The target was acireductone dioxygenase, with the sequence: MVQVWYMDTEETDQRLEHHRNPPAYLELDDLYQKTGVEYFKINADEYQSDNTLTELRAKRGYTYDDEITCSEKCLPDYANKLKAFFTEHLHTDEEIRLILEGSGYFDVRDNEDNWLRIKVVKGDLIIIPAGIYHRFTLDTNNFIRTRRYFVGEPVWAPHNRPADEMDCRKSYIKHQSENFVQFNKV

The starting binder was a 65-residue minibinder, with the sequence: MTEEELKSALKEFTKLMMKAFREGMTAEQYARIEAEYKRLLRKAGDDPEARERIEKAYEAAMAQI

Computed backbone of the complex, before any changes:
């Protein structure tokens, strides 16, 4: 089961868990209500034939997919790439990621601008809404392999915070104020 | 670099990176992207606008999980 918690404010190693004291976990329904982030459990070893993934792709138009492996062994300029992943930003499109191997953290801002940390492991599929401020980090295992999904050809460009004037951000804030009703109609 | 040459080079660089992602971004794919990135920066030389456009294309592709 995917785990979600409010982060502490410590500026120590980003790959540490960063729990509050006492720990402040959220349920997936609360995560969705606060952020619009969706979660699905997928059979990672058989993902090409997983029924849930097949339905998601058909209903939402995720027609393009690719894959990335992030490890110190294969990623050139590893330390700087890690910093780049951890830079707070938003995208104009949804970010859809299926974890095939390893683990990591996706951090998202909630409706009060607090950091929520989402721990993802093999078989977790997460959908991060367009316009939400977020970032990524590996955990201390320093390895993740992900399958990435897009509606048509990928749009990679991140928009670092502040990006509040962008249409996708304004649209996200409106959907958030309406409790993501439009997202639920799929 | 002329504007036309830069636009064409960026288009081909994007295609190379998309192919690498479809191949799973192994060490070999990363090395191919790094080599082409360095080649394009050398070709742009001291042109700050060309360098910025090349850097932005690379950073956009490589900054995402």
């Amino acid at each position: 089961m995917v785990q979600v918690w409010y982060m502490d404010t410590e500026e120590t190693d980003q790959r540490l868990e960063h729990h509050r004291n006492p720990p402040a976990y959220l349920e997936l329904d609360d995560l969705y209500q606060k952020t619009g982030v969706e979660y699905f459990k997928i059979n990672a070893d058989e993902y090409q034939s997983d029924n849930t993934l097949t339905e998601l792709r058909a209903k939402r138009g995720y027609t393009y997919d690719d894959e990335i492996t992030c490890s110190e062994k294969c990623l050139p300029d590893y330390a700087n790439k890690l910093k780049a992943f951890f830079t707070e930003h938003l995208h104009t499109d949804e970010e859809i990621r299926l974890i095939l191997e390893g683990s990591g953290y996706f951090d998202v801002r909630d409706n009060e601008d607090n950091w929520l940390r989402i721990k993802v492991v093999k078989g977790d599929l997460i959908i991060i809404p367009a316009g939400i401020y977020h970032r990524f980090t590996l955990d201390t295992n320093n390895f993740i392999r992900t399958r990435r999904y897009f509606v048509g050809e990928p749009v990679w460009a991140p928009h670092n915070r502040p990006a509040d004037e962008m249409d996708c951000r304004k649209s996200y804030i409106k959907h958030q104020s309406e409790n993501f009703v439009q997202f639920n109609k799929v | 670099m002329t504007e036309e040459e830069l636009k064409s080079a960026l288009k081909e660089f994007t295609k190379l990176m998309m192919k690498a992602f479809r191949e799973g971004m192994t060490a070999e794919q990363y090395a191919r992207i790094e080599a082409e990135y360095k080649r394009l920066l050398r070709k742009a030389g001291d042109d700050p606008e060309a360098r910025e456009r090349i850097e932005k294309a690379y950073e956009a592709a490589m900054a995402q999980i």

The site comprised target strand residues Y64 to C70, the stretch from C74 to F85, a hydrophobic pocket including F106, F136 and I144, and the loop bearing W156. The binder's first and third helices both met target W156, its second helix lay against target C74 to P76, and its terminal I65 occupied the pocket. All structures, and the effect of every mutation, were computed rather than measured. Each design was compared with the reference, the best design up to that point.

With A63T, the binder was predicted to rank above the starting design. In the third helix, alanine had only grazed target A84 and F85, whereas threonine rested against A84, although binder M62 lost contact with target K81. The slightly larger side chain may have filled a gap against the target helix. A63T was carried forward.

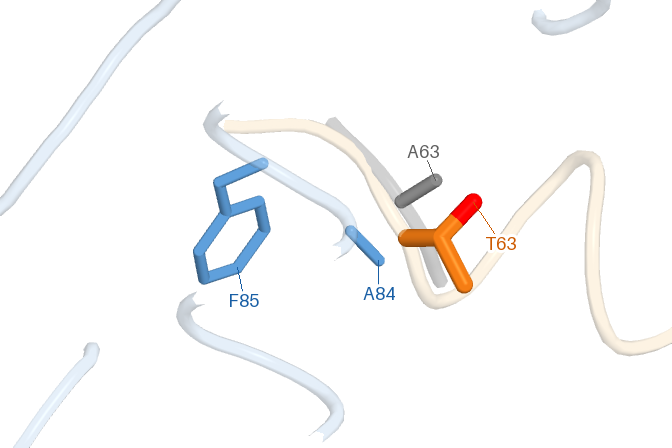
A63T beside target A84 and F85, with the old side chain in gray, the new in orange and target residues in blue. Each close-up shows one of several predicted models, with close polar atoms joined by dashes; a bond that most other predictions lack is treated as absent in the text.

With E59W, predicted binding improved. The third-helix glutamate had made no consistent target contact, but tryptophan lay across target N80, K81 and A84, plausibly burying more of the helix surface. Binder M62 also regained target K81, and binder T63 reached target F85, although the backbone hydrogen bond between binder G24 and target T69 was lost. A63T+E59W became the reference.

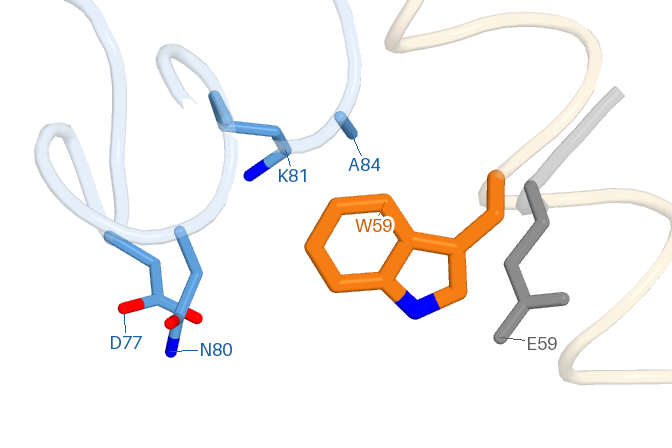
E59W with target D77, N80, K81 and A84.

In the F21Q variant, the binder's modelled hold was far weaker. The first-helix phenylalanine had nestled among target D66, I68, R148 and W156. Glutamine kept D66 and the backbone hydrogen bond to target E67, and hydrogen-bonded to R148, but left I68 and W156. Binder T14 and M17 also lost target W156, suggesting that the ring supported the surrounding packing.

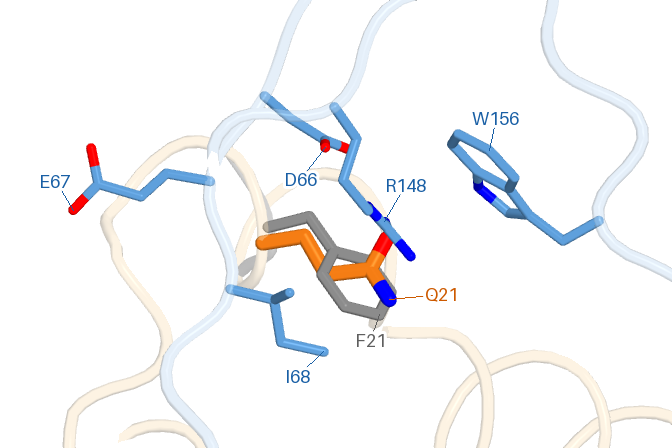
F21Q among target D66, E67, I68, R148 and W156.

The next design, M18R, was predicted to bind about as tightly as the reference. Methionine in the first helix had touched target Y64, E153, P154 and W156, while arginine kept W156 and formed a salt bridge with E153. The charge pairing may have offset the lost packing. The mutation was not retained.

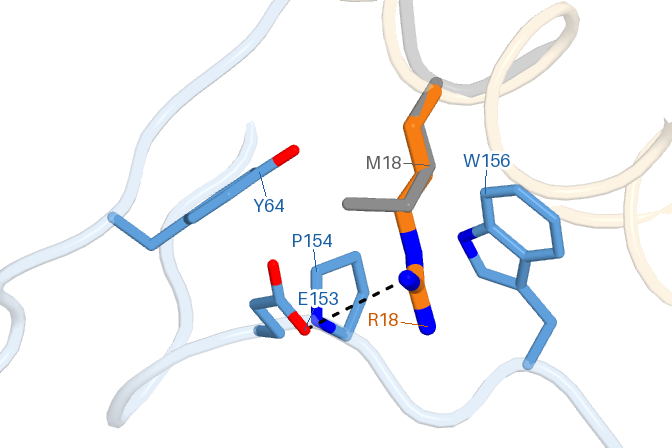
M18R with target Y64, E153, P154 and W156.

I65H was expected to lower affinity. The binder's terminal residue kept its backbone hydrogen bond to target R97 and its contacts with F85, F136 and I144, but exchanged C70 and F106 for T146. A flat, polar imidazole probably suited this hydrophobic pocket less well than isoleucine.

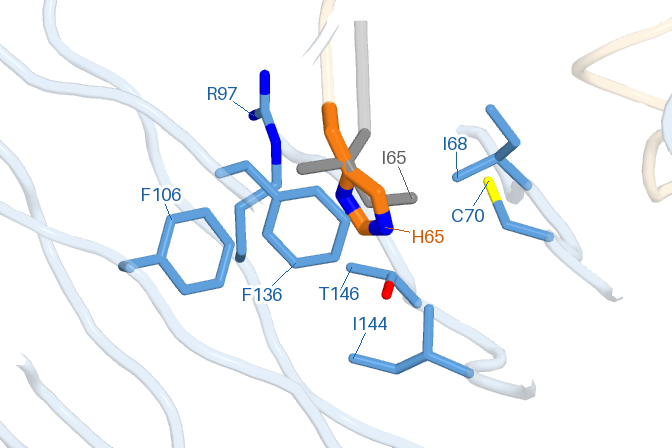
I65H among target C70, R97, F106, F136, I144 and T146.

With Y58H, the binder was predicted to rank below the reference. The third-helix tyrosine had both leaned on target K81 and hydrogen-bonded to it, whereas histidine, apparently too short, found no stable partner. Binder F21 and M25 also lost target I68, so the disturbance extended to the strand.

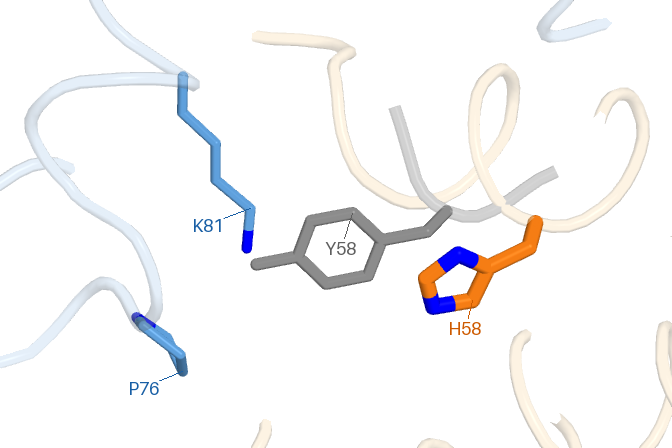
Y58H with target P76 and K81.

With A27M, computed binding held roughly steady. Alanine, early in the second helix, had made only glancing contact with target C74, and the longer methionine reached target K73 instead. Meanwhile, binder M18 parted from target P154. The new contact lay at the edge of the site and seemed to add little, and the mutation was not kept.

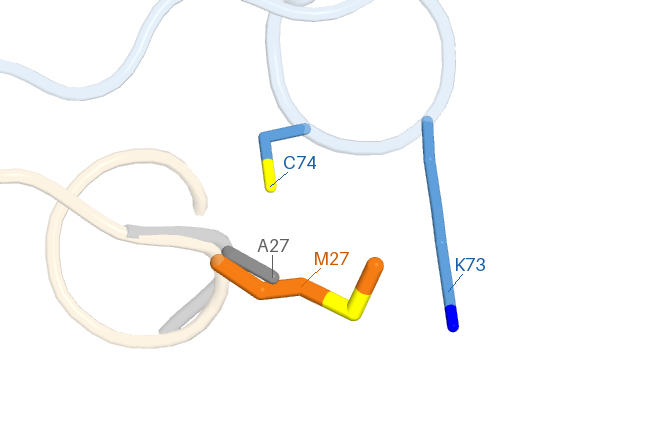
A27M beside target K73 and C74.

In the M18S variant, the predicted grip on the target was much weaker. Serine only brushed target Y64 and W156 and, unlike methionine, did not reach E153 or P154. Given that arginine had been tolerated, this position seemed to need a long side chain more than a strictly nonpolar one.

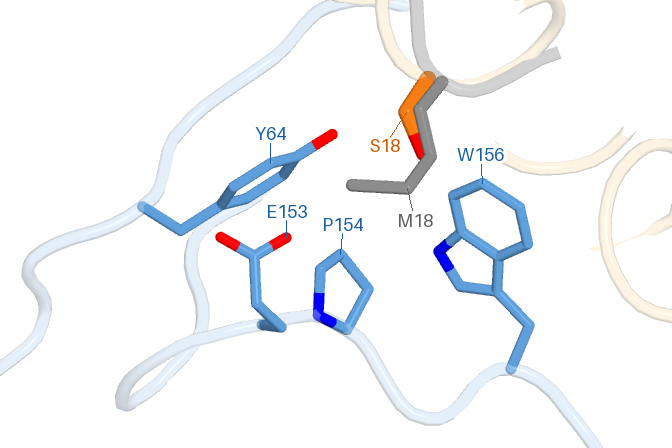
M18S with target Y64, E153, P154 and W156.

The next design, A27D, was modelled as a far looser binder than the reference. Aspartate gave up alanine's faint contact with target C74 and made no lasting one of its own. So small a change in contacts did not explain so large a loss. One possibility was that a negative charge was unwelcome beside this part of the target, since the uncharged methionine had been accepted.

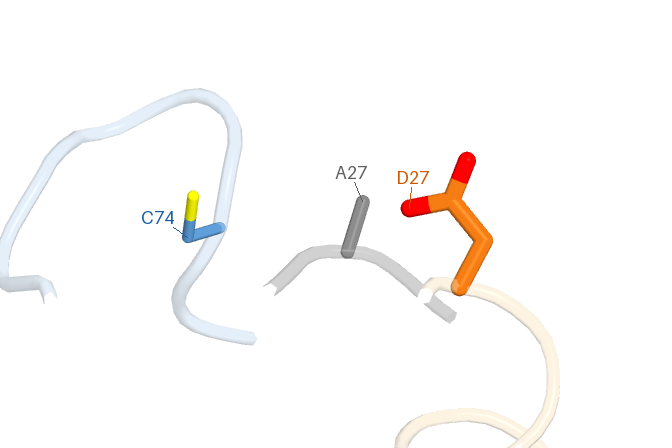
A27D beside target C74.

E34Q was expected to lower affinity sharply. The second-helix glutamate had rested on target P76, and glutamine did not maintain that contact. Binder F21 and M25 also came away from target I68, and binder Y30 lost its hydrogen bond to the backbone of target T69. Because glutamine is nearly the same size as glutamate, the missing charge was a likely cause. The glutamate had formed a salt bridge with target K81 in the starting design, but that bridge was absent from the reference, so this reading remained tentative.

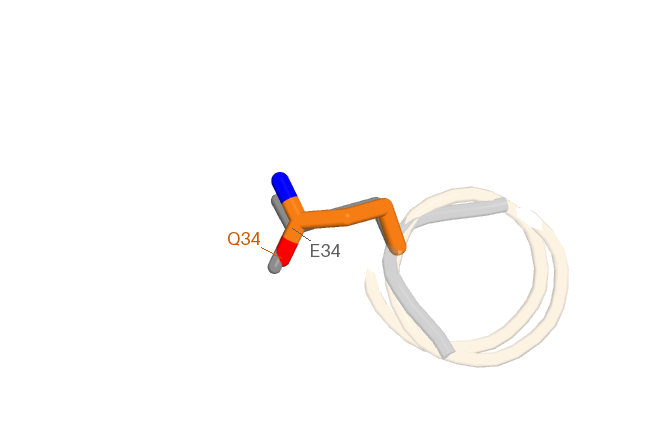
E34Q, with the old binder laid onto the new pose and no target residue near enough to be drawn.

With F21W, the binder was predicted to rank far below the reference. Tryptophan still lay against target D66 and I68, but it lost R148, W156 and the backbone hydrogen bond to E67. As with glutamine, binder T14 and M17 separated from target W156, and binder M18 from target E153. An aromatic ring alone was evidently not enough, and the larger indole probably could not fit the space that phenylalanine filled.

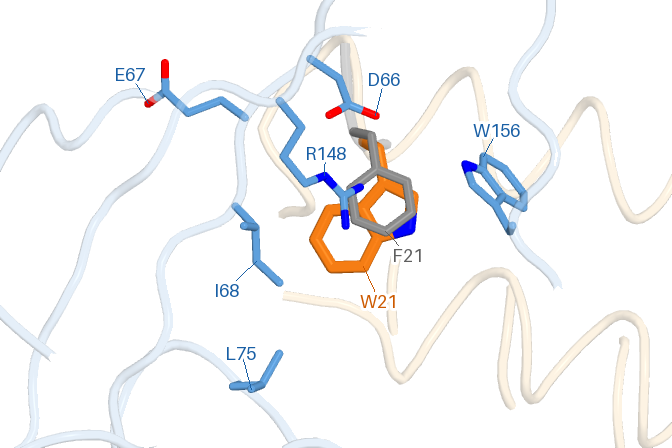
F21W among target D66, E67, I68, L75, R148 and W156.

With M17E, modelled binding weakened greatly. The first-helix methionine had lain against target W156, whereas glutamate kept no regular contact with the target. Binder T14 lost target W156 too, and binder M18 lost target E153. A carboxylate is costly to remove from water, which probably made it a poor substitute for a flexible, nonpolar side chain beside the tryptophan ring.

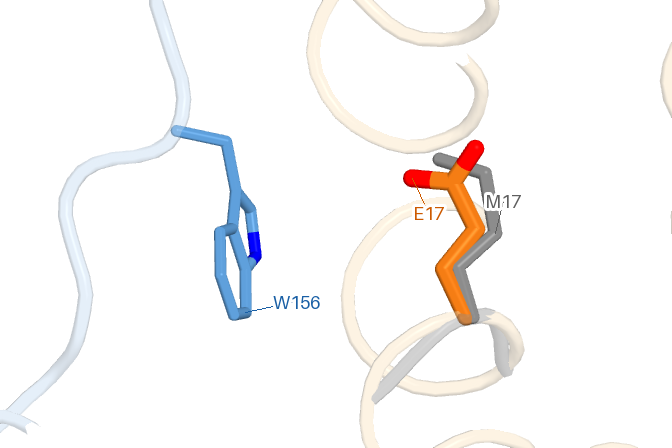
M17E beside target W156.

In the R22M variant, the binder's computed hold was far weaker. The first-helix arginine had only skimmed target Y64, D65 and D66, and methionine settled against Y64. Binder E34 regained its salt bridge with target K81, but binder T14 and M18 lost target W156 and E153, respectively. The arginine may have been drawn to the two target aspartates without touching them closely, an attraction that added nonpolar contact could not replace.

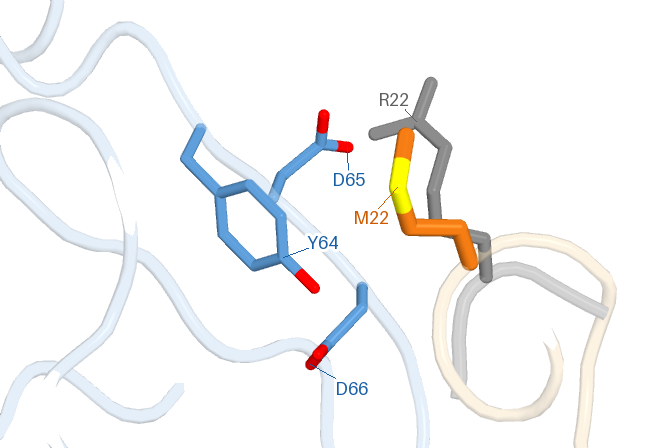
R22M with target Y64, D65 and D66.

The next design, E34L, was predicted to bind much more loosely than the reference. Leucine failed to keep glutamate's contact with target P76. Binder Y30, a helical turn away, lost both target C74 and its hydrogen bond to the T69 backbone, and binder M25 left target I68. A nonpolar replacement thus appeared to unsettle this side of the interface much as the polar, neutral glutamine had.

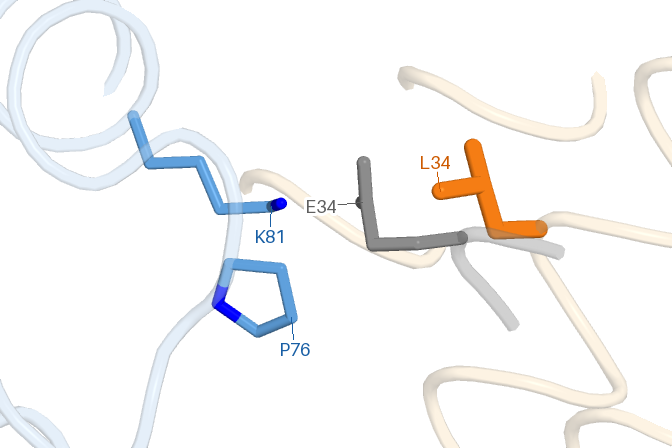
E34L with target P76 and K81.

E34F was expected to reduce affinity greatly. Phenylalanine rested on target P76 as glutamate had, although binder M18 lost target E153 and binder T63 lost target F85. Contact with the proline was therefore not sufficient. All three replacements had removed the negative charge, which strengthened the inference that the charge mattered, perhaps through attraction to target K81.

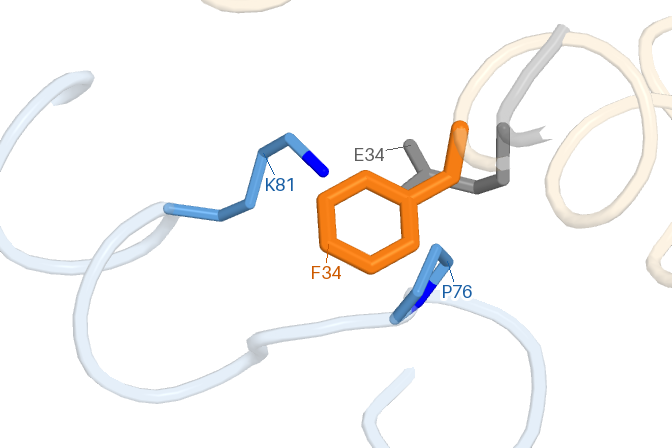
E34F with target P76 and K81.

With T63W, the binder fell far below the reference in predicted rank. Threonine had sat against target A84 and F85, whereas tryptophan left F85 and covered N80, K81 and A84, the patch already used by binder W59. Binder F21 lost its backbone hydrogen bond to target E67, and binder T14 and M18 lost target W156 and E153, respectively. Crowding two large rings onto one patch may have displaced the binder enough to disturb its first helix.

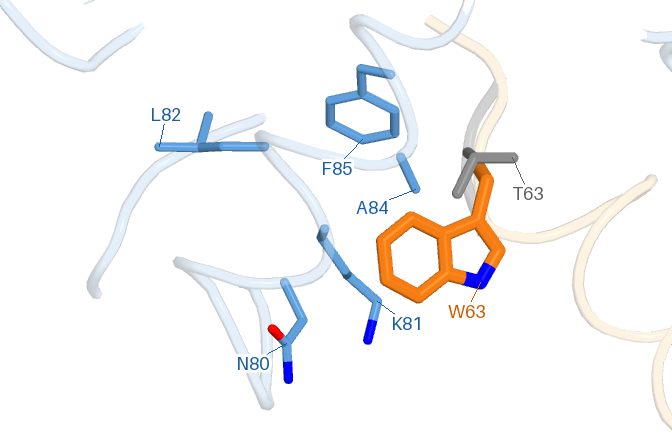
T63W with target N80, K81, L82, A84 and F85.

With A27I, predicted binding was essentially unchanged. Isoleucine turned alanine's light touch on target C74 into closer packing, with no other change in contacts. As with methionine, extra nonpolar bulk at this edge seemed to be accommodated without benefit, and the mutation was not adopted.

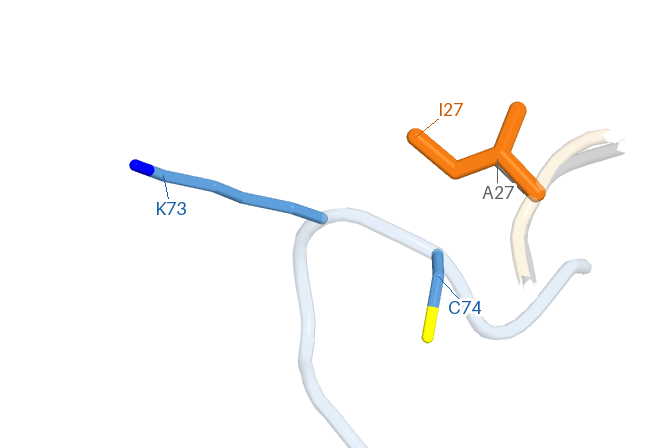
A27I beside target K73 and C74.

The best design overall was A63T+E59W, which was predicted to bind better than the starting design and had a confidently modelled interface. Its sequence was: MTEEELKSALKEFTKLMMKAFREGMTAEQYARIEAEYKRLLRKAGDDPEARERIEKAYWAAMTQI

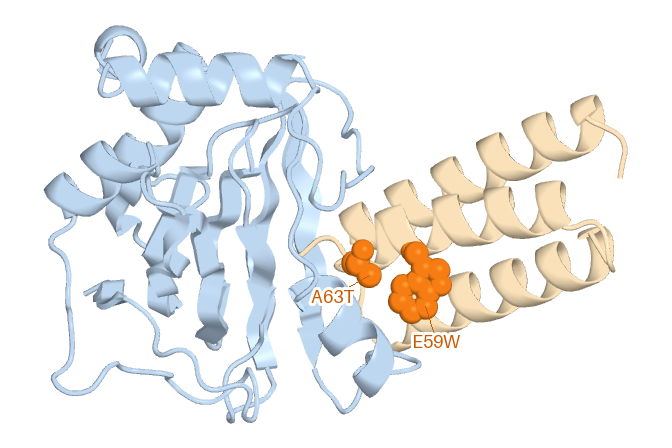
The whole final complex, with the target in pale blue, the binder in pale orange and the side chains of A63T+E59W as orange spheres.

Taken together, the predictions favored a binder that surrounded target W156 while lying along the target strand. On the binder's first helix, this meant methionine rather than glutamate at position 17, a long side chain such as methionine or arginine at 18, and phenylalanine at 21, where both a polar residue and a larger ring fared badly. Binder T14, A60, A61 and Q64 also met target W156, and binder G24, M25 and Y30 engaged the strand, although none of these was varied. At the binder's terminus, the hydrophobic pocket favored isoleucine over histidine at position 65.

Against the target helix from N80 to F85, the predictions favored tyrosine at binder position 58, tryptophan at 59 and the compact threonine at 63, where a second tryptophan was best avoided. They also favored keeping the charged binder residues R22 and E34, which mattered far more than their sparse contacts suggested. Binder position 27 accepted small or larger nonpolar side chains about equally, but aspartate there was strongly disfavored.